Biochemist: How does a binder grip strands and loops where greasy side chains lie among polar groups that are content with water? The target is a tail protein from a viral metagenome, possibly just one domain of it.

Target sequence: MGAITWNLTDYEMVGSEWKVLGDCLKTVHLYGTFAGGTVVLQGSNEDTPTNWVTLKNYNETGISFNTAALETIAENPKYIRPALSGGAPTTDVTVVISFRHDYK

Starting 67-residue minibinder: LSEEVTEEERERMQNELEEVLKQPVELELEGDTVTITFRSPSANTPATLTFDSWEDLEQFVEEYARD

Predicted complex (target, then binder):
Amino acid sequence: MGAITWNLTDYEMVGSEWKVLGDCLKTVHLYGTFAGGTVVLQGSNEDTPTNWVTLKNYNETGISFNTAALETIAENPKYIRPALSGGAPTTDVTVVISFRHDYK
Amino acid sequence: LSEEVTEEERERMQNELEEVLKQPVELELEGDTVTITFRSPSANTPATLTFDSWEDLEQFVEEYARD
């Protein structure tokens, strides 16, 4: 069992990318002060990730929130990062992905 | 993690994590909990990776390395 946490503040910010093992069950929990900001959860399968896309939940809806949420992550990309845009100086959002080692 | 992980084990694991993640990391043990902090050069904020035990961290690194 493990978790990864980022703190996103200010007008815009991206978190350090997390290189994921593909056999994890994952949920993301976003909370804090959004102050008009939007946080998306992005993924990439590139070895050096430069092209990022918004990941989806199990309902095929993009993981994008401007208020607190707890959400499923349907995809297992090579890399995951959160990205904040449209924020303000008071924006302070915590993003936690809880993951379970699925070991074979 | 009984009492403590040895200094040599800690250094070895830190070197392995830095190789896997391709960047410096800070490794910290508090009781059974292992905390790894890292920041990508292209990112504005660090990420904090937490495992429930040293064994969970070892499994993560071993599976990732794929000997």

Structural biologist: It has to cover the grease while replacing the hydrogen bonds it takes from water. All structures and binding effects here are computed estimates that experiments would need to confirm.

Biochemist: Binder Ala43, Asn44 and Thr45 lie along the target's Met13–Ser16 loop, the latter two hydrogen-bonding to it. Does A43L/N44L/T45L reduce predicted affinity?

Structural biologist: Yes, sharply. No reliable bound arrangement emerges. Three leucines may crowd this close-fitting loop.

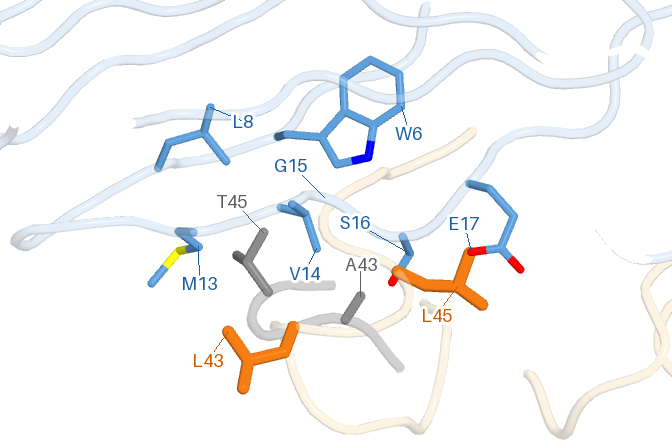
T45L and A43L, laid onto the earlier pose near target Met13–Ser16, with old side chains gray, new ones orange and target residues blue. Each close-up shows one of several predicted models, with close polar atoms joined by dashes; the text counts only contacts that most of the models share.

Biochemist: Binder Ser40 hydrogen-bonds to target Ser16 and Glu17, Gln59 grazes target Tyr103, and Glu62 has no steady partner. Is S40K/Q59R/E62N expected to bind worse?

Structural biologist: Yes, worse. Lys40 forms a salt bridge with target Glu17, but the Ser16 bond and binder Phe38's packing disappear. The charge pair probably cannot repay that.

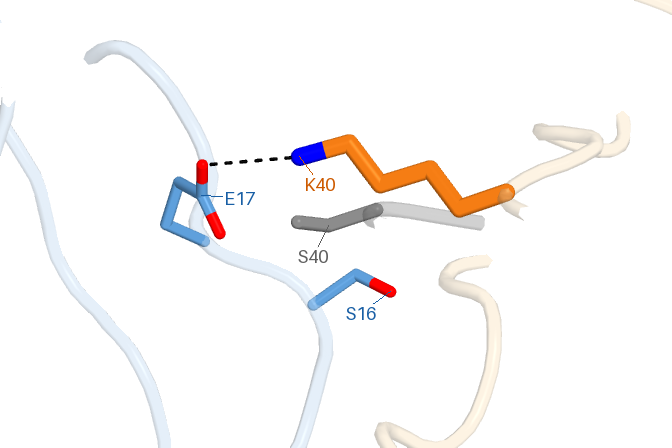
S40K beside target Ser16 and Glu17.

Biochemist: Binder Leu49 rests against target Ile4 and Phe99, Thr50 pairs backbones with target Ala3, and Asp52 brushes target Met1. With L49I/T50H/D52F, does the modelled hold change?

Structural biologist: Yes, it loosens. The contacts persist and Phe52 adds packing on target Met1, so they don't explain the loss.

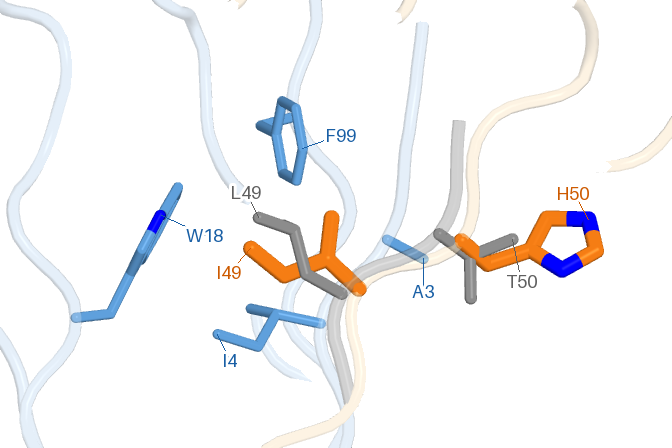
L49I and T50H near target Ala3, Ile4 and Phe99.

Biochemist: Binder Asn15 has no steady contact, Asp56 skims target Met1, and Phe60 skims target Leu21 and His101. Does N15R/D56E/F60Y reduce predicted affinity?

Structural biologist: No, it raises it, and this mutant becomes the incumbent. Tyr60 hydrogen-bonds to target Trp18 and the Lys19 backbone while packing against Leu21, Phe99 and His101. Glu56 reaches the target's Met1 backbone; Arg15 stays unengaged. The added hydroxyl and longer acid plausibly help, though neither is tested alone.

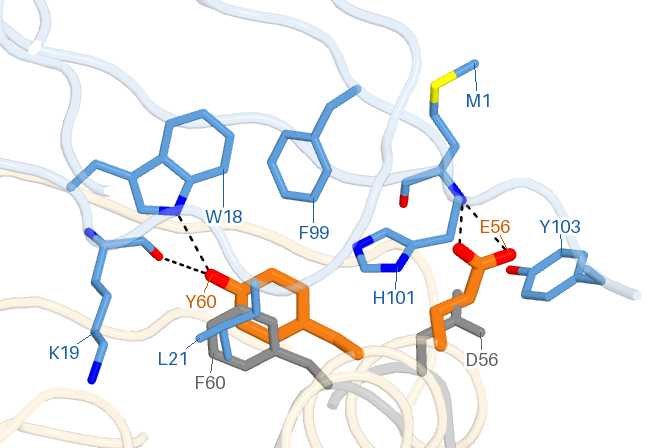
F60Y and D56E with target Met1, Trp18, Lys19, Leu21 and Phe99.

Biochemist: Binder Leu21 grazes target Lys19, while Thr45 contacts target Met13 and hydrogen-bonds to Asn7 and Ser16. Is L21Q/T45L expected to bind worse than the incumbent?

Structural biologist: Yes, worse. Gln21 bonds to the target's Lys19 backbone, and Leu45 touches target Trp6–Leu8 and Met13–Gly15 but loses the Asn7 bond. That wider contact may mean crowding.

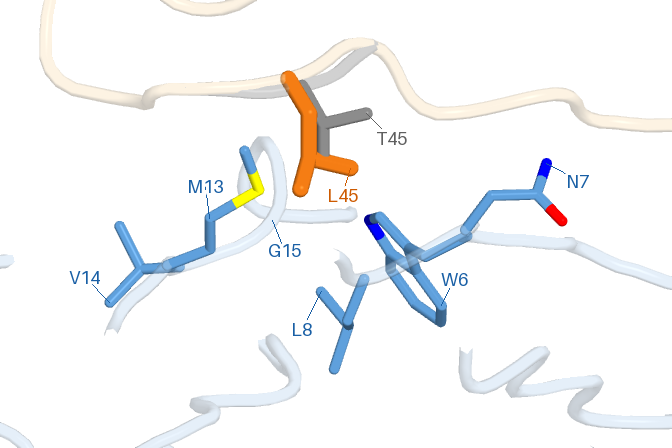
T45L between target Trp6–Leu8 and Met13–Gly15.

Biochemist: Binder Pro46 lightly touches target Thr5, Trp6 and Ser16. If we change it along with those same two residues, in L21D/T45L/P46F, does the modelled hold differ?

Structural biologist: Yes, it weakens greatly, leaving no dependable pose. Extra bulk and the loss of proline's rigidity may disrupt the binder loop.

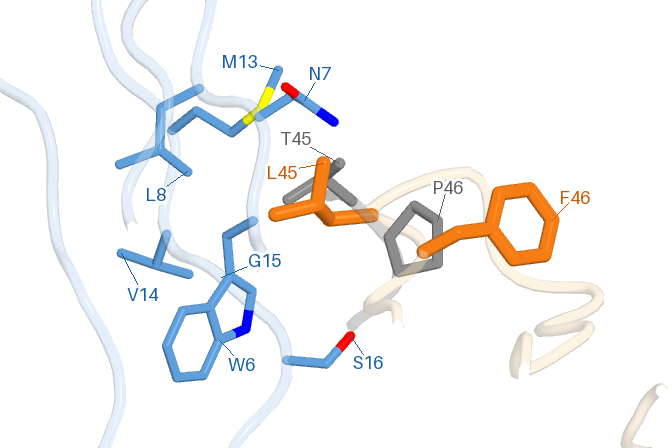
T45L and P46F near target Trp6, Met13 and Ser16.

Biochemist: Binder Ala47 sits against target Ile4 and Trp6, Thr48 pairs with target Thr5, and Tyr60 bonds to target Trp18 and Lys19. Does A47E/T48S/Y60L reduce predicted affinity?

Structural biologist: Yes, greatly. The binder shifts, Glu47 turns to target Thr5 and Asn7, and Leu60 retains only target Leu21. Putting charge at a greasy spot and removing tyrosine's bonds could both hurt.

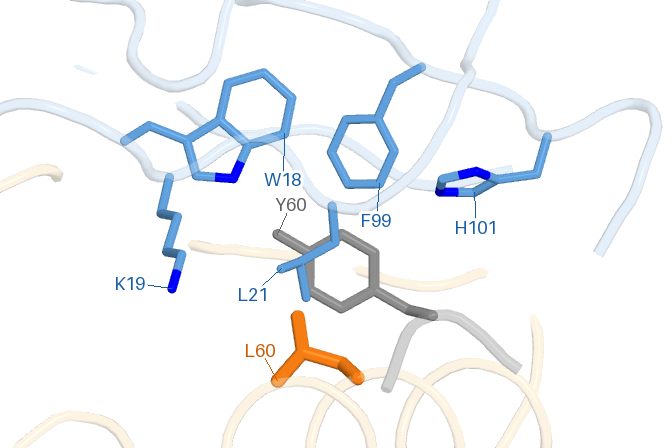
Y60L near target Trp18, Lys19 and Leu21.

Biochemist: Binder Phe51 leans on target Phe99, Asp52 brushes target Met1, and Glu56 bonds to Met1's backbone. Is F51M/D52G/E56D expected to bind worse?

Structural biologist: Yes, worse. Met51 still meets target Phe99, but Asp56 loses the bond, presumably being too short. Glycine may also loosen the binder.

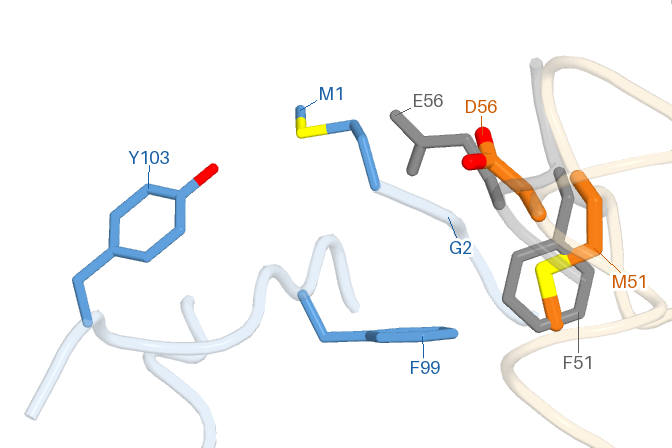
F51M and E56D near target Met1 and Phe99.

Biochemist: Binder Ala47 contacts target Ile4 and Trp6, Leu49 contacts Phe99, and Thr50 pairs with Ala3. With A47S/L49Y/T50S, does the modelled hold change?

Structural biologist: Yes, it drops steeply. Ser47 bonds to target Thr5 and Asn7, Tyr49 trades Phe99 for Ile4 and Trp18, and binder Phe38 and Ser40 lose contacts. Tyrosine may be too large here.

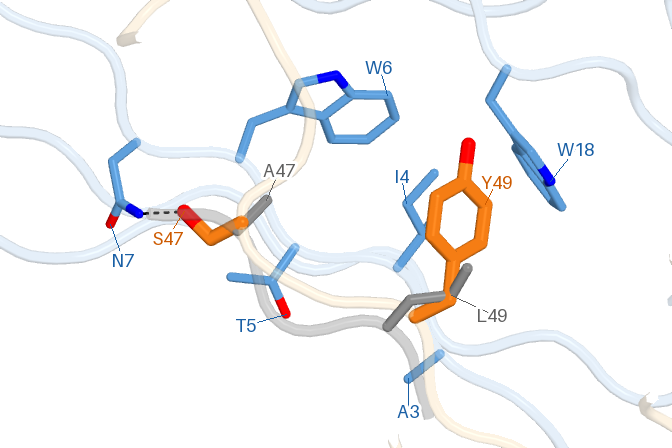
A47S and L49Y near target Ile4, Asn7 and Trp18, with the old binder laid onto the new pose.

Biochemist: Binder Tyr64 lies on target Lys19 and Leu21. Does changing it with Ala47, by target Trp6, and Asp52, by target Met1, in A47Q/D52F/Y64Q reduce predicted affinity?

Structural biologist: Yes, sharply. Phe52 and Gln64 gain bonds to the target backbone, but Gln47 leaves Ile4 and Trp6 for Thr5 and Asn7, and binder Phe38 and Ser40 again lose contacts. Glutamine probably cannot fit alanine's space.

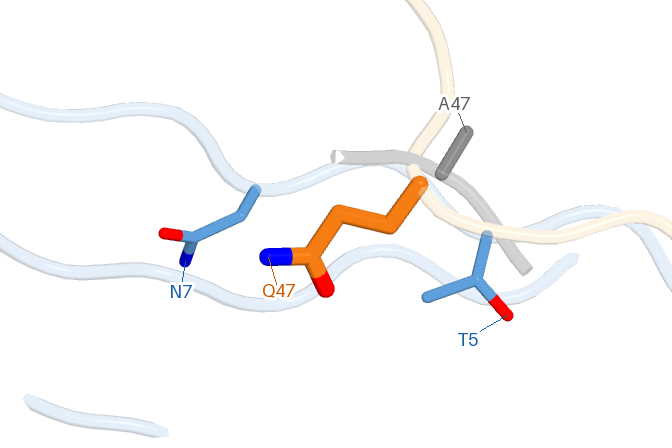
A47Q near target Thr5 and Asn7, with the old binder laid onto the new pose.

Biochemist: Binder Phe38 covers target Ile4 and Ser16, Ala47 also meets Ile4, and binder Leu21 grazes target Lys19. Is L21I/F38Y/A47S expected to bind worse?

Structural biologist: Yes, worse. Ser47 keeps its packing and bonds to target Trp6 and Ser16. Tyr38 bonds to the target's Glu17 backbone but leaves Ile4, and Ile21 has no steady contact. The new bonds may not repay shedding water.

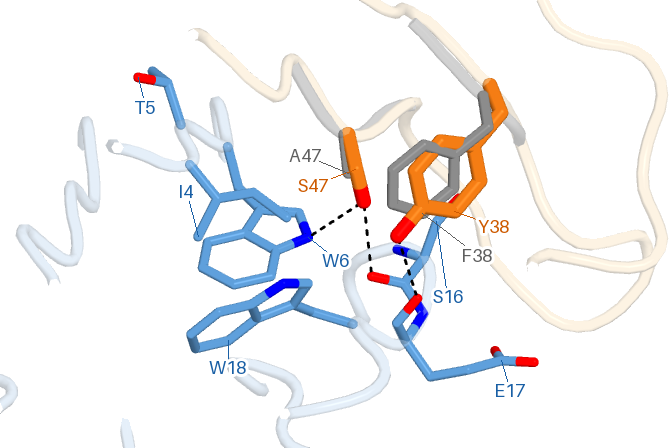
A47S and F38Y around target Ile4, Trp6, Ser16 and Glu17.

Biochemist: Binder Arg39 skims target Ser16, Gln59 now rests on target Tyr103, and Ala47 meets Ile4 and Trp6. With R39Y/A47S/Q59L, does the modelled hold change?

Structural biologist: Yes, it falls a long way. Tyr39 and Leu59 find no steady partners, and binder Phe38 and Ser40 lose contacts. Ser47 bonds to target Trp6 and Ser16 without alanine's packing, again suggesting that polarity is a poor trade here.

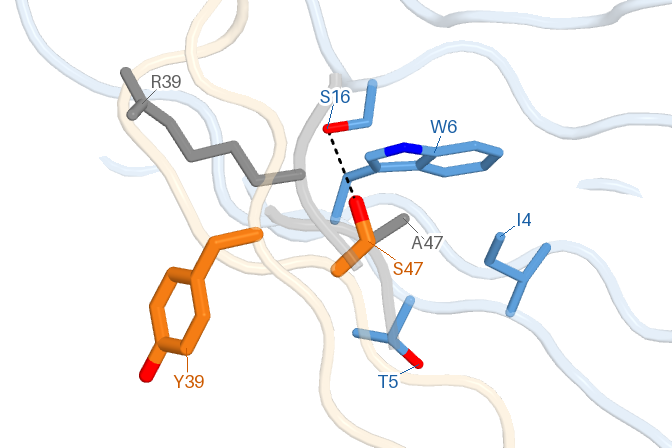
A47S and R39Y near target Ile4, Trp6 and Ser16.

Biochemist: Take binder Phe38, on target Ile4 and Ser16, and Thr50, paired with target Ala3. Does F38S/T50L reduce predicted affinity?

Structural biologist: Yes, greatly. Leu50 keeps the pairing, but Ser38 hardly reaches the target, and binder Ala43 slips off target Val14 and Gly15. Removing the ring probably leaves a gap.

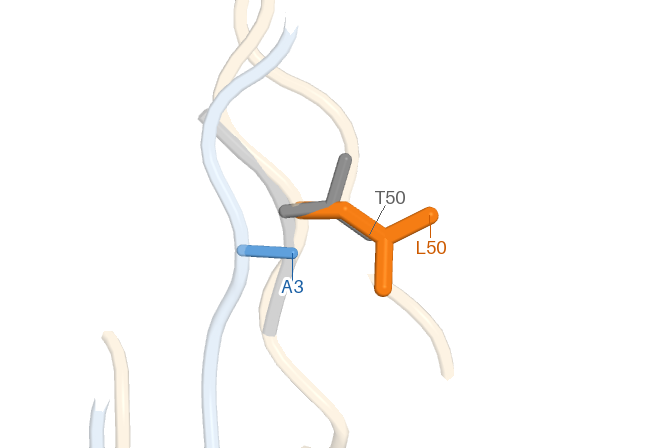
T50L opposite target Ala3.

Biochemist: Binder Lys22 grazes target Lys19, Leu49 meets target Phe99, and Glu56 bonds to target Met1. Is K22M/L49A/E56L expected to bind worse?

Structural biologist: Yes, far worse. Met22 is unengaged, Ala49 reaches only target Ile4, and Leu56 touches Met1 without bonding. Binder Tyr60 also loses its bond to target Trp18. Both packing and polar anchoring seem to suffer.

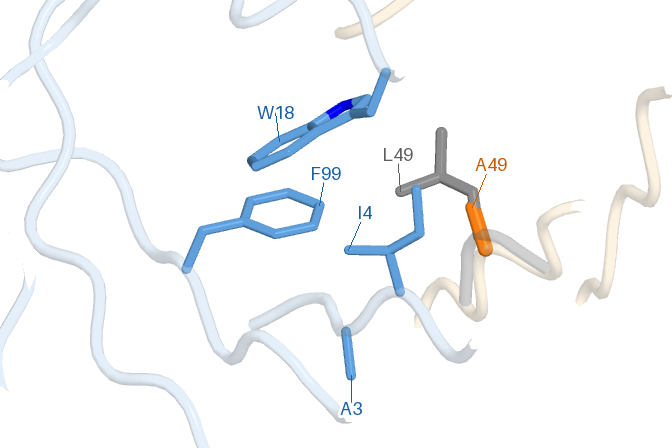
L49A near target Ile4, Trp18 and Phe99.

Biochemist: Binder Leu49 and Phe51 share target Phe99, while Glu63 has no steady contact in this comparison. With L49A/F51N/E63W, does the modelled hold change?

Structural biologist: Yes, it weakens drastically. All three replacements merely brush the target. Uncovering its Phe99 is the likely cost.

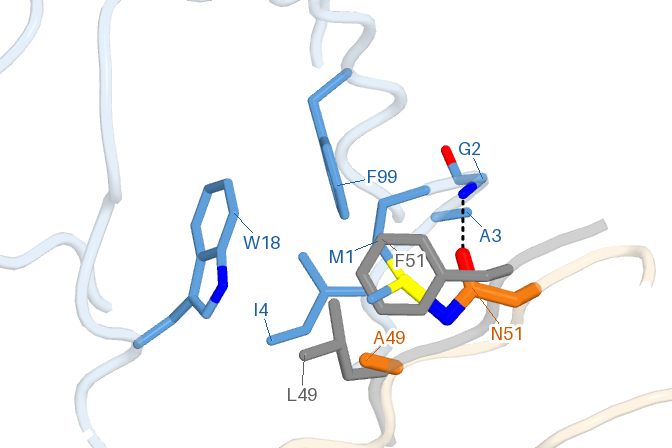
L49A and F51N near target Ala3, Ile4 and Phe99.

Biochemist: Binder Asn44 touches target Met13 and bonds to Val14's backbone, and Tyr64 lies on target Lys19 and Leu21. Does N44D/Y64L reduce predicted affinity?

Structural biologist: No, it raises it, giving a new incumbent. Both swaps preserve their contacts, while binder Thr45 gains a backbone bond to target Val14 and Ala43 loses its packing there. Aspartate may accept a backbone hydrogen bond better, but the contacts don't settle which swap helps.

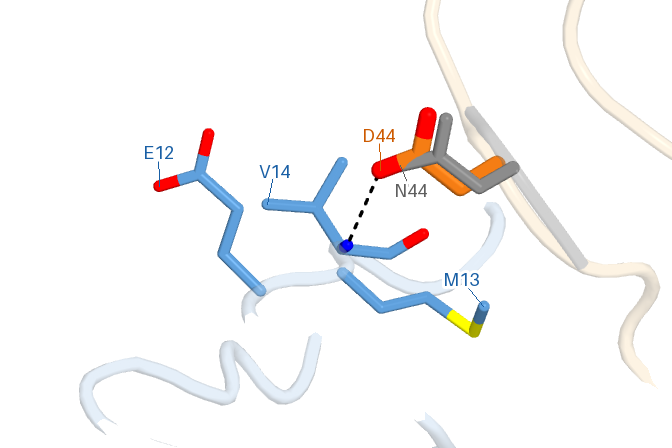
N44D beside target Glu12, Met13 and Val14.

Biochemist: Binder Thr45 bonds to target Asn7, Val14 and Ser16, and Glu55 has no steady partner. Glu63 now touches target His101 and bonds to Tyr103. Is T45A/E55R/E63A expected to bind worse?

Structural biologist: No, better, so it takes over. Ala45 gives up target Asn7 but keeps the backbone bonds and Met13 packing. Ala63 moves onto target Leu21; Arg55 stays unengaged. Smaller side chains may seat more easily, though no swap is isolated.

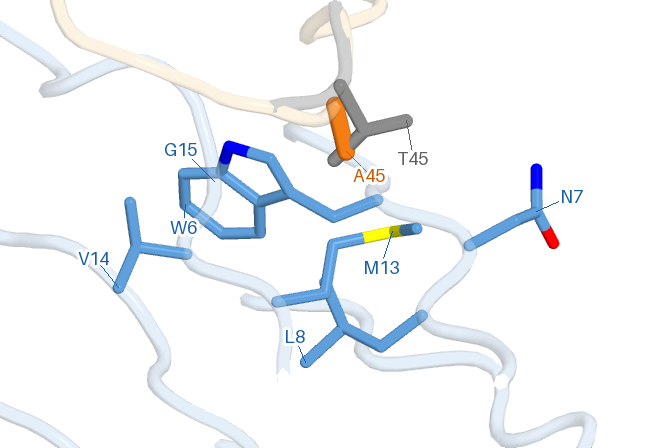
T45A near target Asn7, Met13 and Val14.

Biochemist: Which design comes out best?

Structural biologist: That one, carrying N15R/N44D/T45A/E55R/D56E/F60Y/E63A/Y64L. It is predicted to bind far better than the start, with a confidently modelled interface.

Final sequence: LSEEVTEEERERMQRELEEVLKQPVELELEGDTVTITFRSPSADAPATLTFDSWRELEQYVEALARD

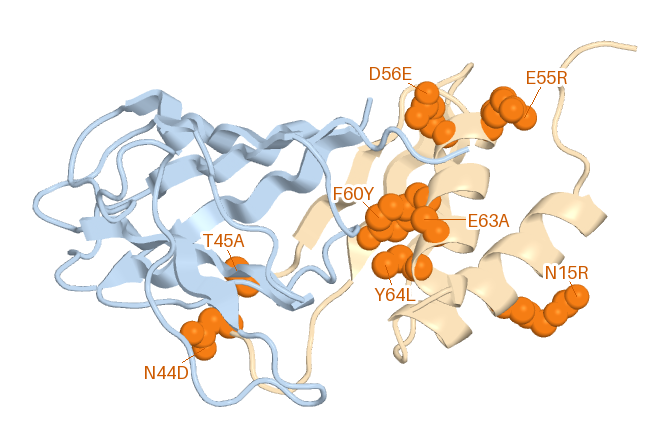
The final complex, with the target pale blue, the binder pale orange and side chains that differ from the start as orange spheres.

Biochemist: So what does this target want?

Structural biologist: The predictions favor backbone pairing: binder 48 and 50 with target Thr5 and Ala3, and binder 44 and 45 with target Val14 and Ser16. Around that, they favor small binder residues at 40, 43, 45 and 47, aspartate at 44, Phe38 over target Ile4, and Leu49 and Phe51 over target Phe99. On the binder helix, they favor Glu56 reaching target Met1, Tyr60 bonding to target Trp18 and Lys19, and nonpolar Ala63 and Leu64 against target Leu21.

Because the swaps come in groups, each preference is an inference. The predictions argue against bulk in the binder's 43–46 loop, polar side chains at 47, shrinking 38, 49 or 51, and gaining a hydrogen bond or salt bridge at the expense of close packing.